# A nanobody against a HipA-like kinase domain

Let's begin with the surface the nanobody covered: a stretch of strands and adjoining loops, with a helix at one edge, on a HipA-like kinase domain-containing protein from Bacillaceae. Every structure and binding effect you'll meet here was computed, and none was measured.

The target: MSQQGIQPVKYVKTLEGNYAHLFQFTDDCLYVVKFYKVRDYRKRELVNEWLAAKLGTLLGLPVLPAAAFELSEWSLGQIPADSRGTYRAGTHLAIPYLNQVKSYQELQESSAALYVQNADALAGMLIFDQWLNNNDRSRTNILFEEKKDGSVFFWMIDHGRCFPGMYSWDLQTLKDAPVYRLDMPVYKWASSLLPNVQPLYEFAEKMMKINKQKIAEIVDAIPVDWEVTEREKEGLTAFLTRPEISALPDLVIGANRSMLERK

The starting nanobody, our first working design: QVQLVESGGGLVQAGGSLRLSCAASGFTFSSEVMRWYRQAPGKEREWVAAINESGSETYYADSVKGRFTISRDNAKNTVYLQMNSLKPEDTAVYYCNVSLIDRNPKISRYWGQGTQVTVSA

Structure prediction before any mutation:
């Protein structure tokens, strides 16, 4: 189904703390529409989310399939006035709403044992986050969909703080050496569930086999309304195709070795 | 009990027109978005059109834009689909839909029995 075919029809409610609002769309599904503070940020948070969704999907990762859509002034007007004063119409993201999920933080608080149905995607998450230089894989940015048999399926969410410079990246920050966030509780947990180091190397090989032209095509498809210049698109493509990607498994292994060797 | 009853389907020659109706009961009709879907044999059900609570905003799949018009009469609890310039590929069972959202939120989706539309070449 074409993503341009969905539109928000009914505002449902505002979600906590992150400029996110829930809408019912034309396809009868609920979507989260994320906004950004429009001061001088040039919509980088939307760019980052969109890229992570496209690239994660390309690699078979459990990311939510975000869709760009045109937000009308009428739909914007459905959001309570105290929230929408800094928002504007134009191209925004619709992110599918997940029902009945818990964050990693919430599951730790319940002390529930976890059997992860898609555990073979955990190595991909570890490498992907370093590839995009994700600075925000906190305990609230991985969600678990509980299944009837007691197992869980995990989802990777909230990629707004990717790339060097995060929501403020520019040509210079994209050229700077990334500062990797390698030693986080979610990464230690994920590492402890891997059978060995091989899935990390296998995913990195899969990622390096992506045609550079395909990456450039994805970057070129960034909506015009988000004001990413051609030079900035070249910078993003250069970052995403950097040769240092081949070293990411070794960096992840080095930071999480105690978890990876407990087999 | 939510009920949706479609009517107005039939056999029509290409280029012709049909008007579908969906009578609704068991919920506050004027507070809900109403939708039409269709399902051709061997295919997945696909969205066709939607209309907001008041009827002030209407939405269409690309394949039907300019040919189909959705409307509603909140006094009669009825939603309509006017189908003009029909093509053989419009042949399908057409379904009326409403989805009710509770406080969680949880979506409960309701469908009518459908009405057959057949467009002959």
């Amino acid at each position: 189904m074409s993503q341009q075919g969905i539109q928000p029809v009914k505002y449902v409610k505002t979600l906590e703390g992150n400029y996110a609002h829930l809408f019912q769309f034309t396809d009868d599904c609920l979507y989260v529409v994320k906004f950004y503070k429009v001061r001088d940020y040039r919509k980088r948070e939307l760019v980052n989310e969109w890229l992570a969704a496209k690239l994660g999907t390309l690699l078979g990762l459990p990311v939510l399939p975000a869709a760009a859509f045109e937000l009308s002034e009428w739909s914007l007007g459905q959001i309570p006035a105290d929230s929408r004063g800094t928002y504007r119409a134009g191209t925004h993201l619709a992110i599918p709403y997940l029902n009945q999920v818990k964050s990693y933080q919430e599951l730790q608080e319940s002390s529930a044992a976890l059997y992860v149905q898609n555990a073979d995607a955990l190595a991909g998450m570890l490498i992907f986050d370093q590839w995009l230089n994700n600075n925000d894989r906190s305990r609230t940015n991985i969600l678990f969909e509980e299944k009837k048999d007691g197992s869980v399926f995990f989802w990777m969410i909230d990629h707004g703080r990717c790339f060097p410079g995060m929501y403020s990246w520019d040509l210079q920050t994209l050229k700077d050496a990334p500062v990797y966030r390698l030693d986080m509780p979610v990464y230690k947990w994920a590492s402890s569930l891997l059978p060995n180091v091989q899935p990390l190397y296998e995913f990195a090989e899969k990622m390096m086999k992506i045609n550079k032209q395909k990456i450039a095509e994805i970057v070129d498809a960034i909506p015009v309304d988000w004001e990413v210049t051609e030079r900035e698109k070249e910078g993003l493509t250069a970052f995403l195709t950097r040769p240092e990607i081949s070293a990411l498994p070794d960096l992840v292994i080095g930071a999480n070795r105690s978890m990876l060797e407990r087999k | 009990q939510v009920q949706l009853v479609e009517s107005g389907g039939g056999l029509v020659q290409a280029g012709g027109s049909l008007r579908l109706s969906c009578a609704a009961s068991g919920f506050t009709f004027s507070s809900e978005v109403m939708r039409w879907y269709r399902q051709a044999p061997g295919k997945e059900r696909e969205w066709v059109a939607a209309i907001n609570e008041s009827g002030s905003e209407t939405y269409y799949a690309d394949s039907v834009k300019g040919r189909f018009t959705i409307s509603r009469d909140n006094a009669k609890n009825t939603v309509y689909l006017q189908m003009n310039s029909l093509k053989p590929e419009d042949t399908a069972v057409y379904y009326c839909n409403v989805s009710l959202i509770d406080r969680n939120p949880k979506i409960s989706r309701y469908w009518g029995q459908g009405t057959q539309v057949t467009v002959s070449a």

Numbering runs sequentially along each chain, with no antibody scheme. Each candidate was built on the working design, the best so far, and compared with it.

## Y59L

The Y59L candidate was predicted to associate far less readily than the working design. In CDR2, the tyrosine had rested against target Q7, V9 and T26; with leucine, no reliable pose emerged. Perhaps that patch needed a broad, flat ring.

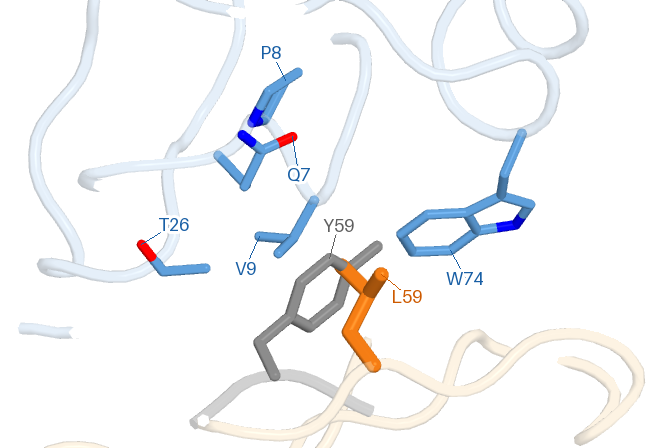
Y59L near target Q7, V9 and T26, with the old side chain gray, the new one orange and target residues blue. Dashes in these pictures mark polar contacts in a single prediction; the text follows the consensus of the predictions, so the two can differ.

## E57K

E57K appeared beneficial to predicted binding and was carried forward. Either residue at this CDR2 position lay against target W74, although binder N52 now loosened its contact there. An electron-rich tryptophan ring plausibly preferred a positive neighbor.

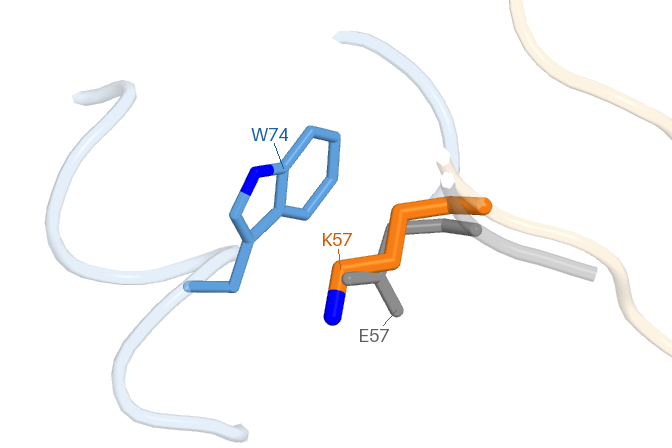
E57K beside target W74.

## N52D/K106N/R109F

It seemed from the modelling that N52D/K106N/R109F bound far less strongly, with no dependable pose. Binder N52 and K106 had only grazed the target, but R109, in CDR3, had formed a salt bridge and a backbone hydrogen bond with target D28. Phenylalanine could supply neither, making it the likeliest suspect of the three.

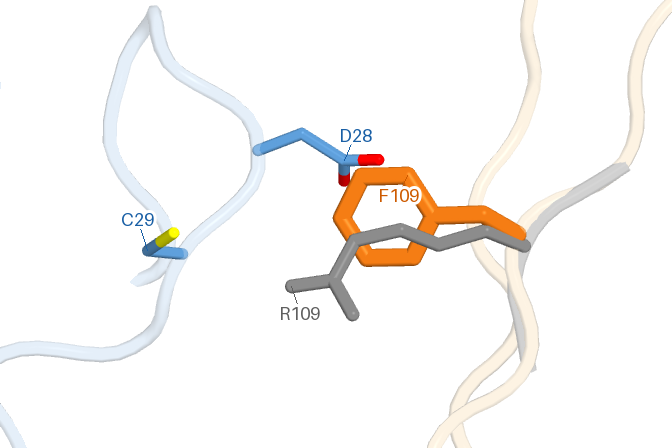
R109F overlaid on the earlier pose, near target D28 and C29.

## N97E/R109H

With N97E/R109H, predicted affinity worsened sharply, and the pose was uncertain. Look again at target D28. Its arginine partner became a shorter, mostly neutral histidine, while a nearby CDR3 asparagine became an acid. Lost attraction and new repulsion may both have contributed.

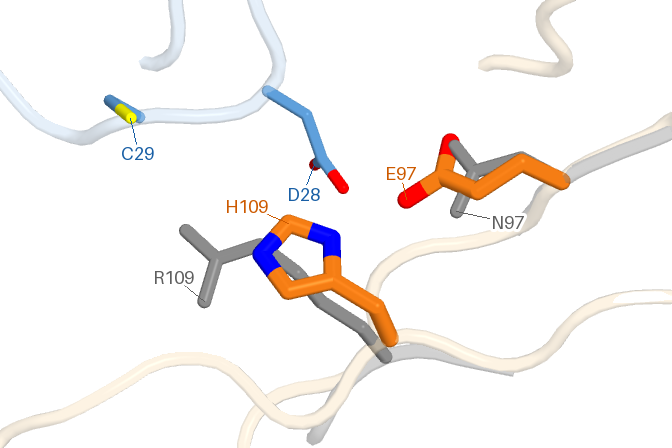
N97E/R109H superimposed on the earlier pose, near target D28 and C29.

## Y59R/I101F/R103H

The computed outcome for Y59R/I101F/R103H was a large loss, without a trustworthy pose. The binder gave up its ring at 59, and I101, which had nestled against target V12, Q24 and L30, grew bulkier. Either could have spoiled the fit; binder R103 had merely brushed target K13.

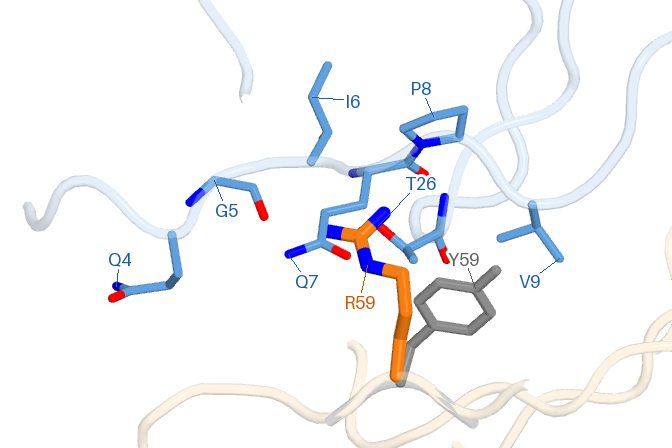
Y59R laid onto the earlier pose, near target Q7, V9 and T26.

## V33I/R35Q

The V33I/R35Q candidate was expected to associate far less readily and could not be placed reliably. In CDR1, V33 had touched target V9 and K10, while R35 had hydrogen-bonded to the backbone of target F25 and T26 and paired with D28. Glutamine lacked that reach and charge, though the larger isoleucine may also have mattered.

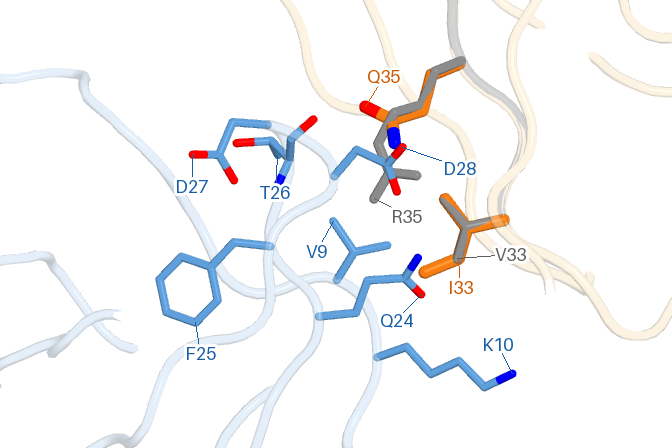
V33I/R35Q overlaid on the earlier pose, near target V9, K10 and Q24 through D28.

## S99D/I101L/P105L

S99D/I101L/P105L appeared highly detrimental to predicted binding, leaving no convincing pose. All three lay in CDR3. Binder S99 had hydrogen-bonded to target D28, which an aspartate would probably repel. The leucines also reshaped the side chains facing target V12 and L30, at 101, and K13, L22 and Y97, at 105.

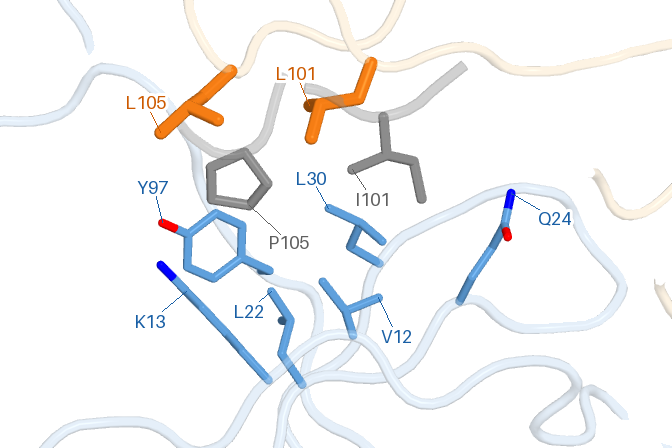
I101L/P105L superimposed on the earlier pose, near target V12, L22, L30 and Y97.

## V33T/Y59D/P105G

The models suggested that V33T/Y59D/P105G bound far less strongly, and they settled on no pose. Threonine and aspartate made both binder contacts with target V9 more polar, and glycine removed the proline that had leaned on target L22 and Y97. Poorer packing and a looser CDR3 were both plausible causes.

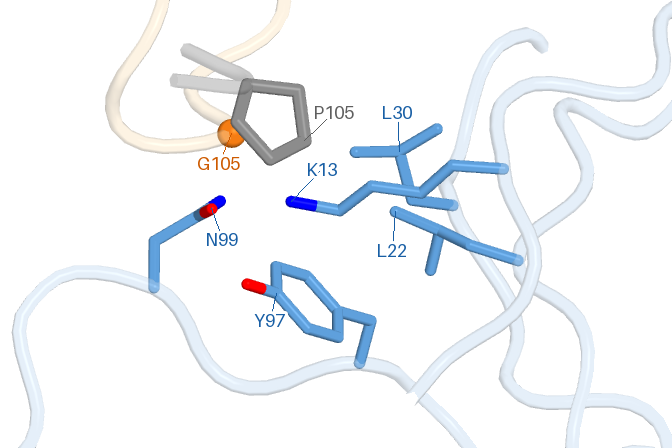
P105G near target K13, L22 and Y97.

## K57R/Y59F

With K57R/Y59F, predicted affinity held about level, and the working design stayed. Arginine still lay on target W74, and phenylalanine still covered Q7, V9 and T26, suggesting that the ring mattered more than the hydroxyl. In the binder's framework, D62 gained contact with target Q3, while Y37 and W47 lost hydrogen bonds to the target backbone.

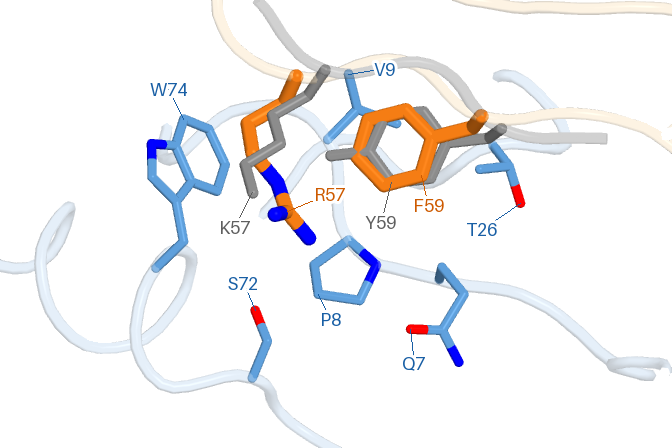
K57R/Y59F near target Q7, V9, T26 and W74.

## S31K/K106R

The computed outcome for S31K/K106R was a gain, and both edits were kept. Binder position 31, in CDR1, retained its backbone hydrogen bond to target K10. R106, in CDR3, grazed target Q100 as well as N99, and binder W47 picked up target M1. These small changes did not clearly explain the result.

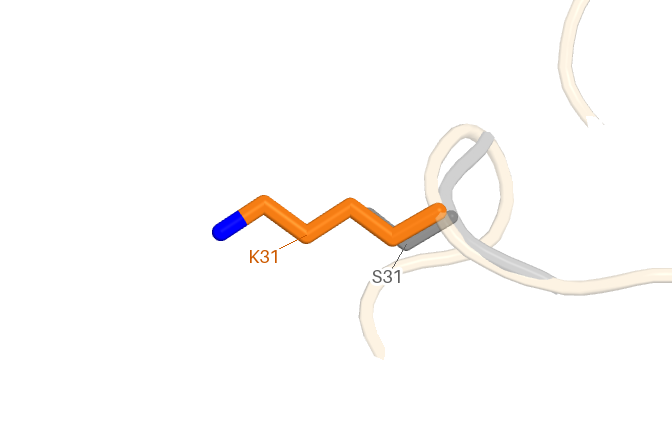
S31K, with no target residue close enough to be drawn.

## E53D/I101V/I107Y

The E53D/I101V/I107Y candidate was predicted to associate far more readily and became the working design. In CDR2, the shorter acid kept its salt bridge to target K10. Binder V101 touched target Q24 and L30, where isoleucine had touched V12 and Q24.

At 107, in CDR3, tyrosine kept isoleucine's contacts with target C29 and L30, reached Y97 and N99, and added a backbone hydrogen bond to N99. That wider coverage may have helped, but no edit was tested alone. Meanwhile, binder R35 and Y37 gained hydrogen bonds to the backbone of target D27 and D28, respectively, as binder E32 and R35 lost their salt bridges.

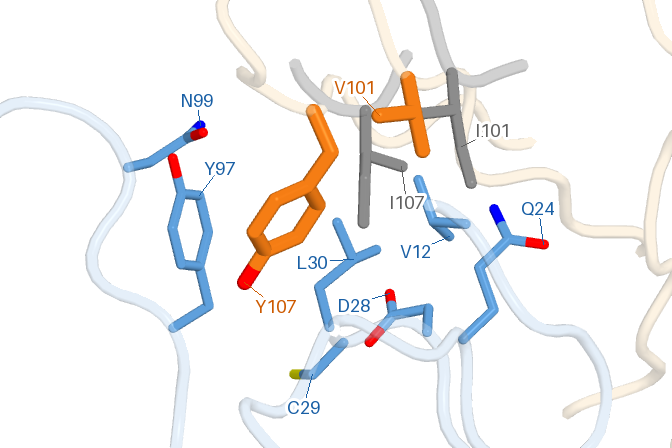
I101V/I107Y near target Q24, C29, L30, Y97 and N99.

## N52G/D53N

N52G/D53N appeared strongly detrimental to predicted binding, with no credible pose. Binder N52 had only skimmed target V9 and W74, but neutral asparagine at 53 could not keep the salt bridge to target K10. That was the likelier cause, although glycine may have loosened CDR2.

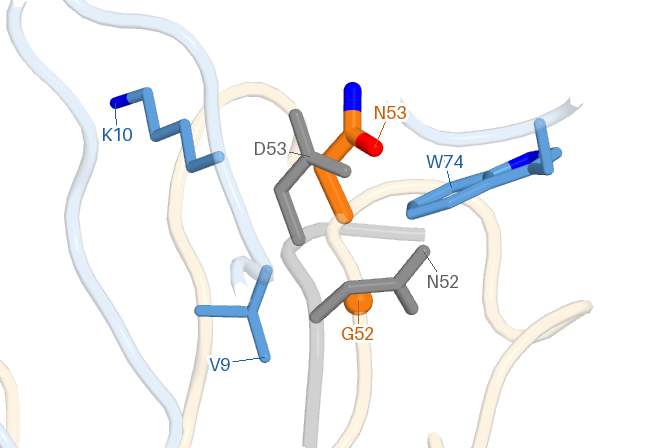
N52G/D53N near target V9, K10 and W74.

## D53W/K57E/Y107R

It seemed that D53W/K57E/Y107R bound less strongly in the model. Tryptophan lay against target K10 and W74 without a salt bridge, and glutamate returned beside W74. Binder R107 traded tyrosine's broad packing for a salt bridge to target D28, and binder E32 paired with K10 again. Those new charge pairs apparently did not cover the losses.

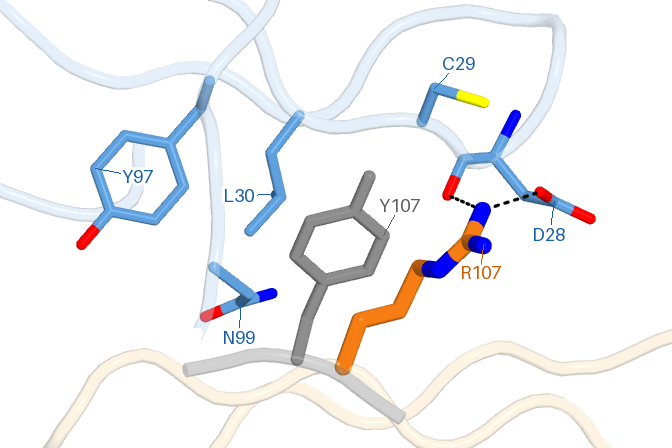
Y107R near target D28, C29, L30, Y97 and N99.

## R35Y

With R35Y, predicted affinity fell steeply, and no reliable pose remained. The binder's arginine had hydrogen-bonded to the backbone of target F25, T26 and D27. A rigid tyrosine with a single hydroxyl presumably could not reproduce that network.

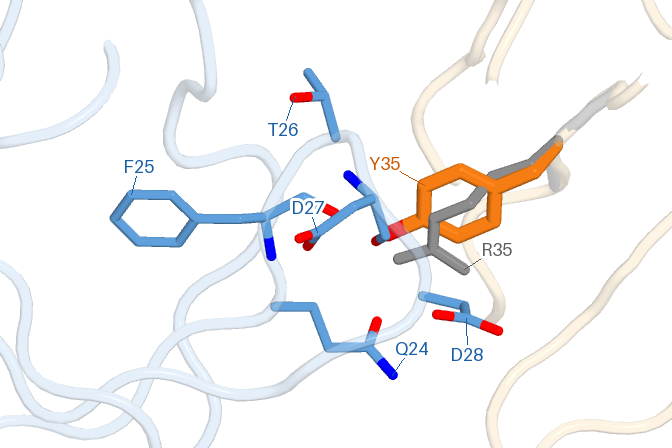
R35Y overlaid on the earlier pose, near target F25 through D28.

## What this target wants

The best design carried S31K/E53D/E57K/I101V/K106R/I107Y. It was predicted to bind far better than the start, with a confidently modelled interface.

Its sequence: QVQLVESGGGLVQAGGSLRLSCAASGFTFSKEVMRWYRQAPGKEREWVAAINDSGSKTYYADSVKGRFTISRDNAKNTVYLQMNSLKPEDTAVYYCNVSLVDRNPRYSRYWGQGTQVTVSA

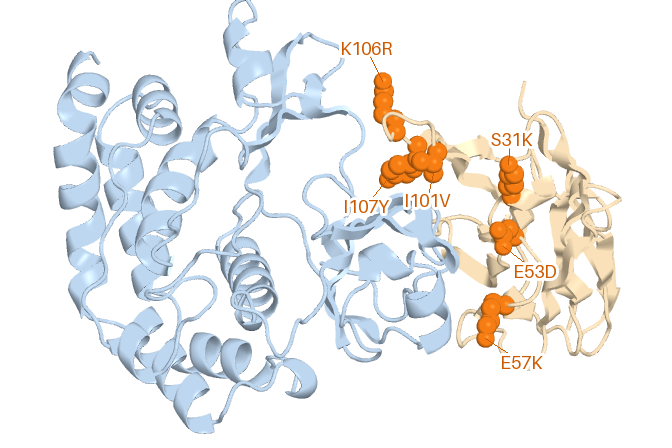
The final complex, target pale blue and binder pale orange, with side chains changed from the start as orange spheres.

So, what should you take away? The predictions favored arginines at binder 35 and 109, one gripping the backbone of target F25 to D27 and the other pairing with D28. They favored an aromatic ring at binder 59 over target Q7, V9 and T26, and a positive side chain at 57 against target W74.

On evidence from combined edits only, which includes that for 109, they also favored an acid at binder 53 facing target K10, valines at 33 and 101, proline at 105, and tyrosine at 107 spanning target C29, L30, Y97 and N99. They argued against replacing either arginine, losing the ring at 59 or the charge at 53, and bringing acids close to target D28.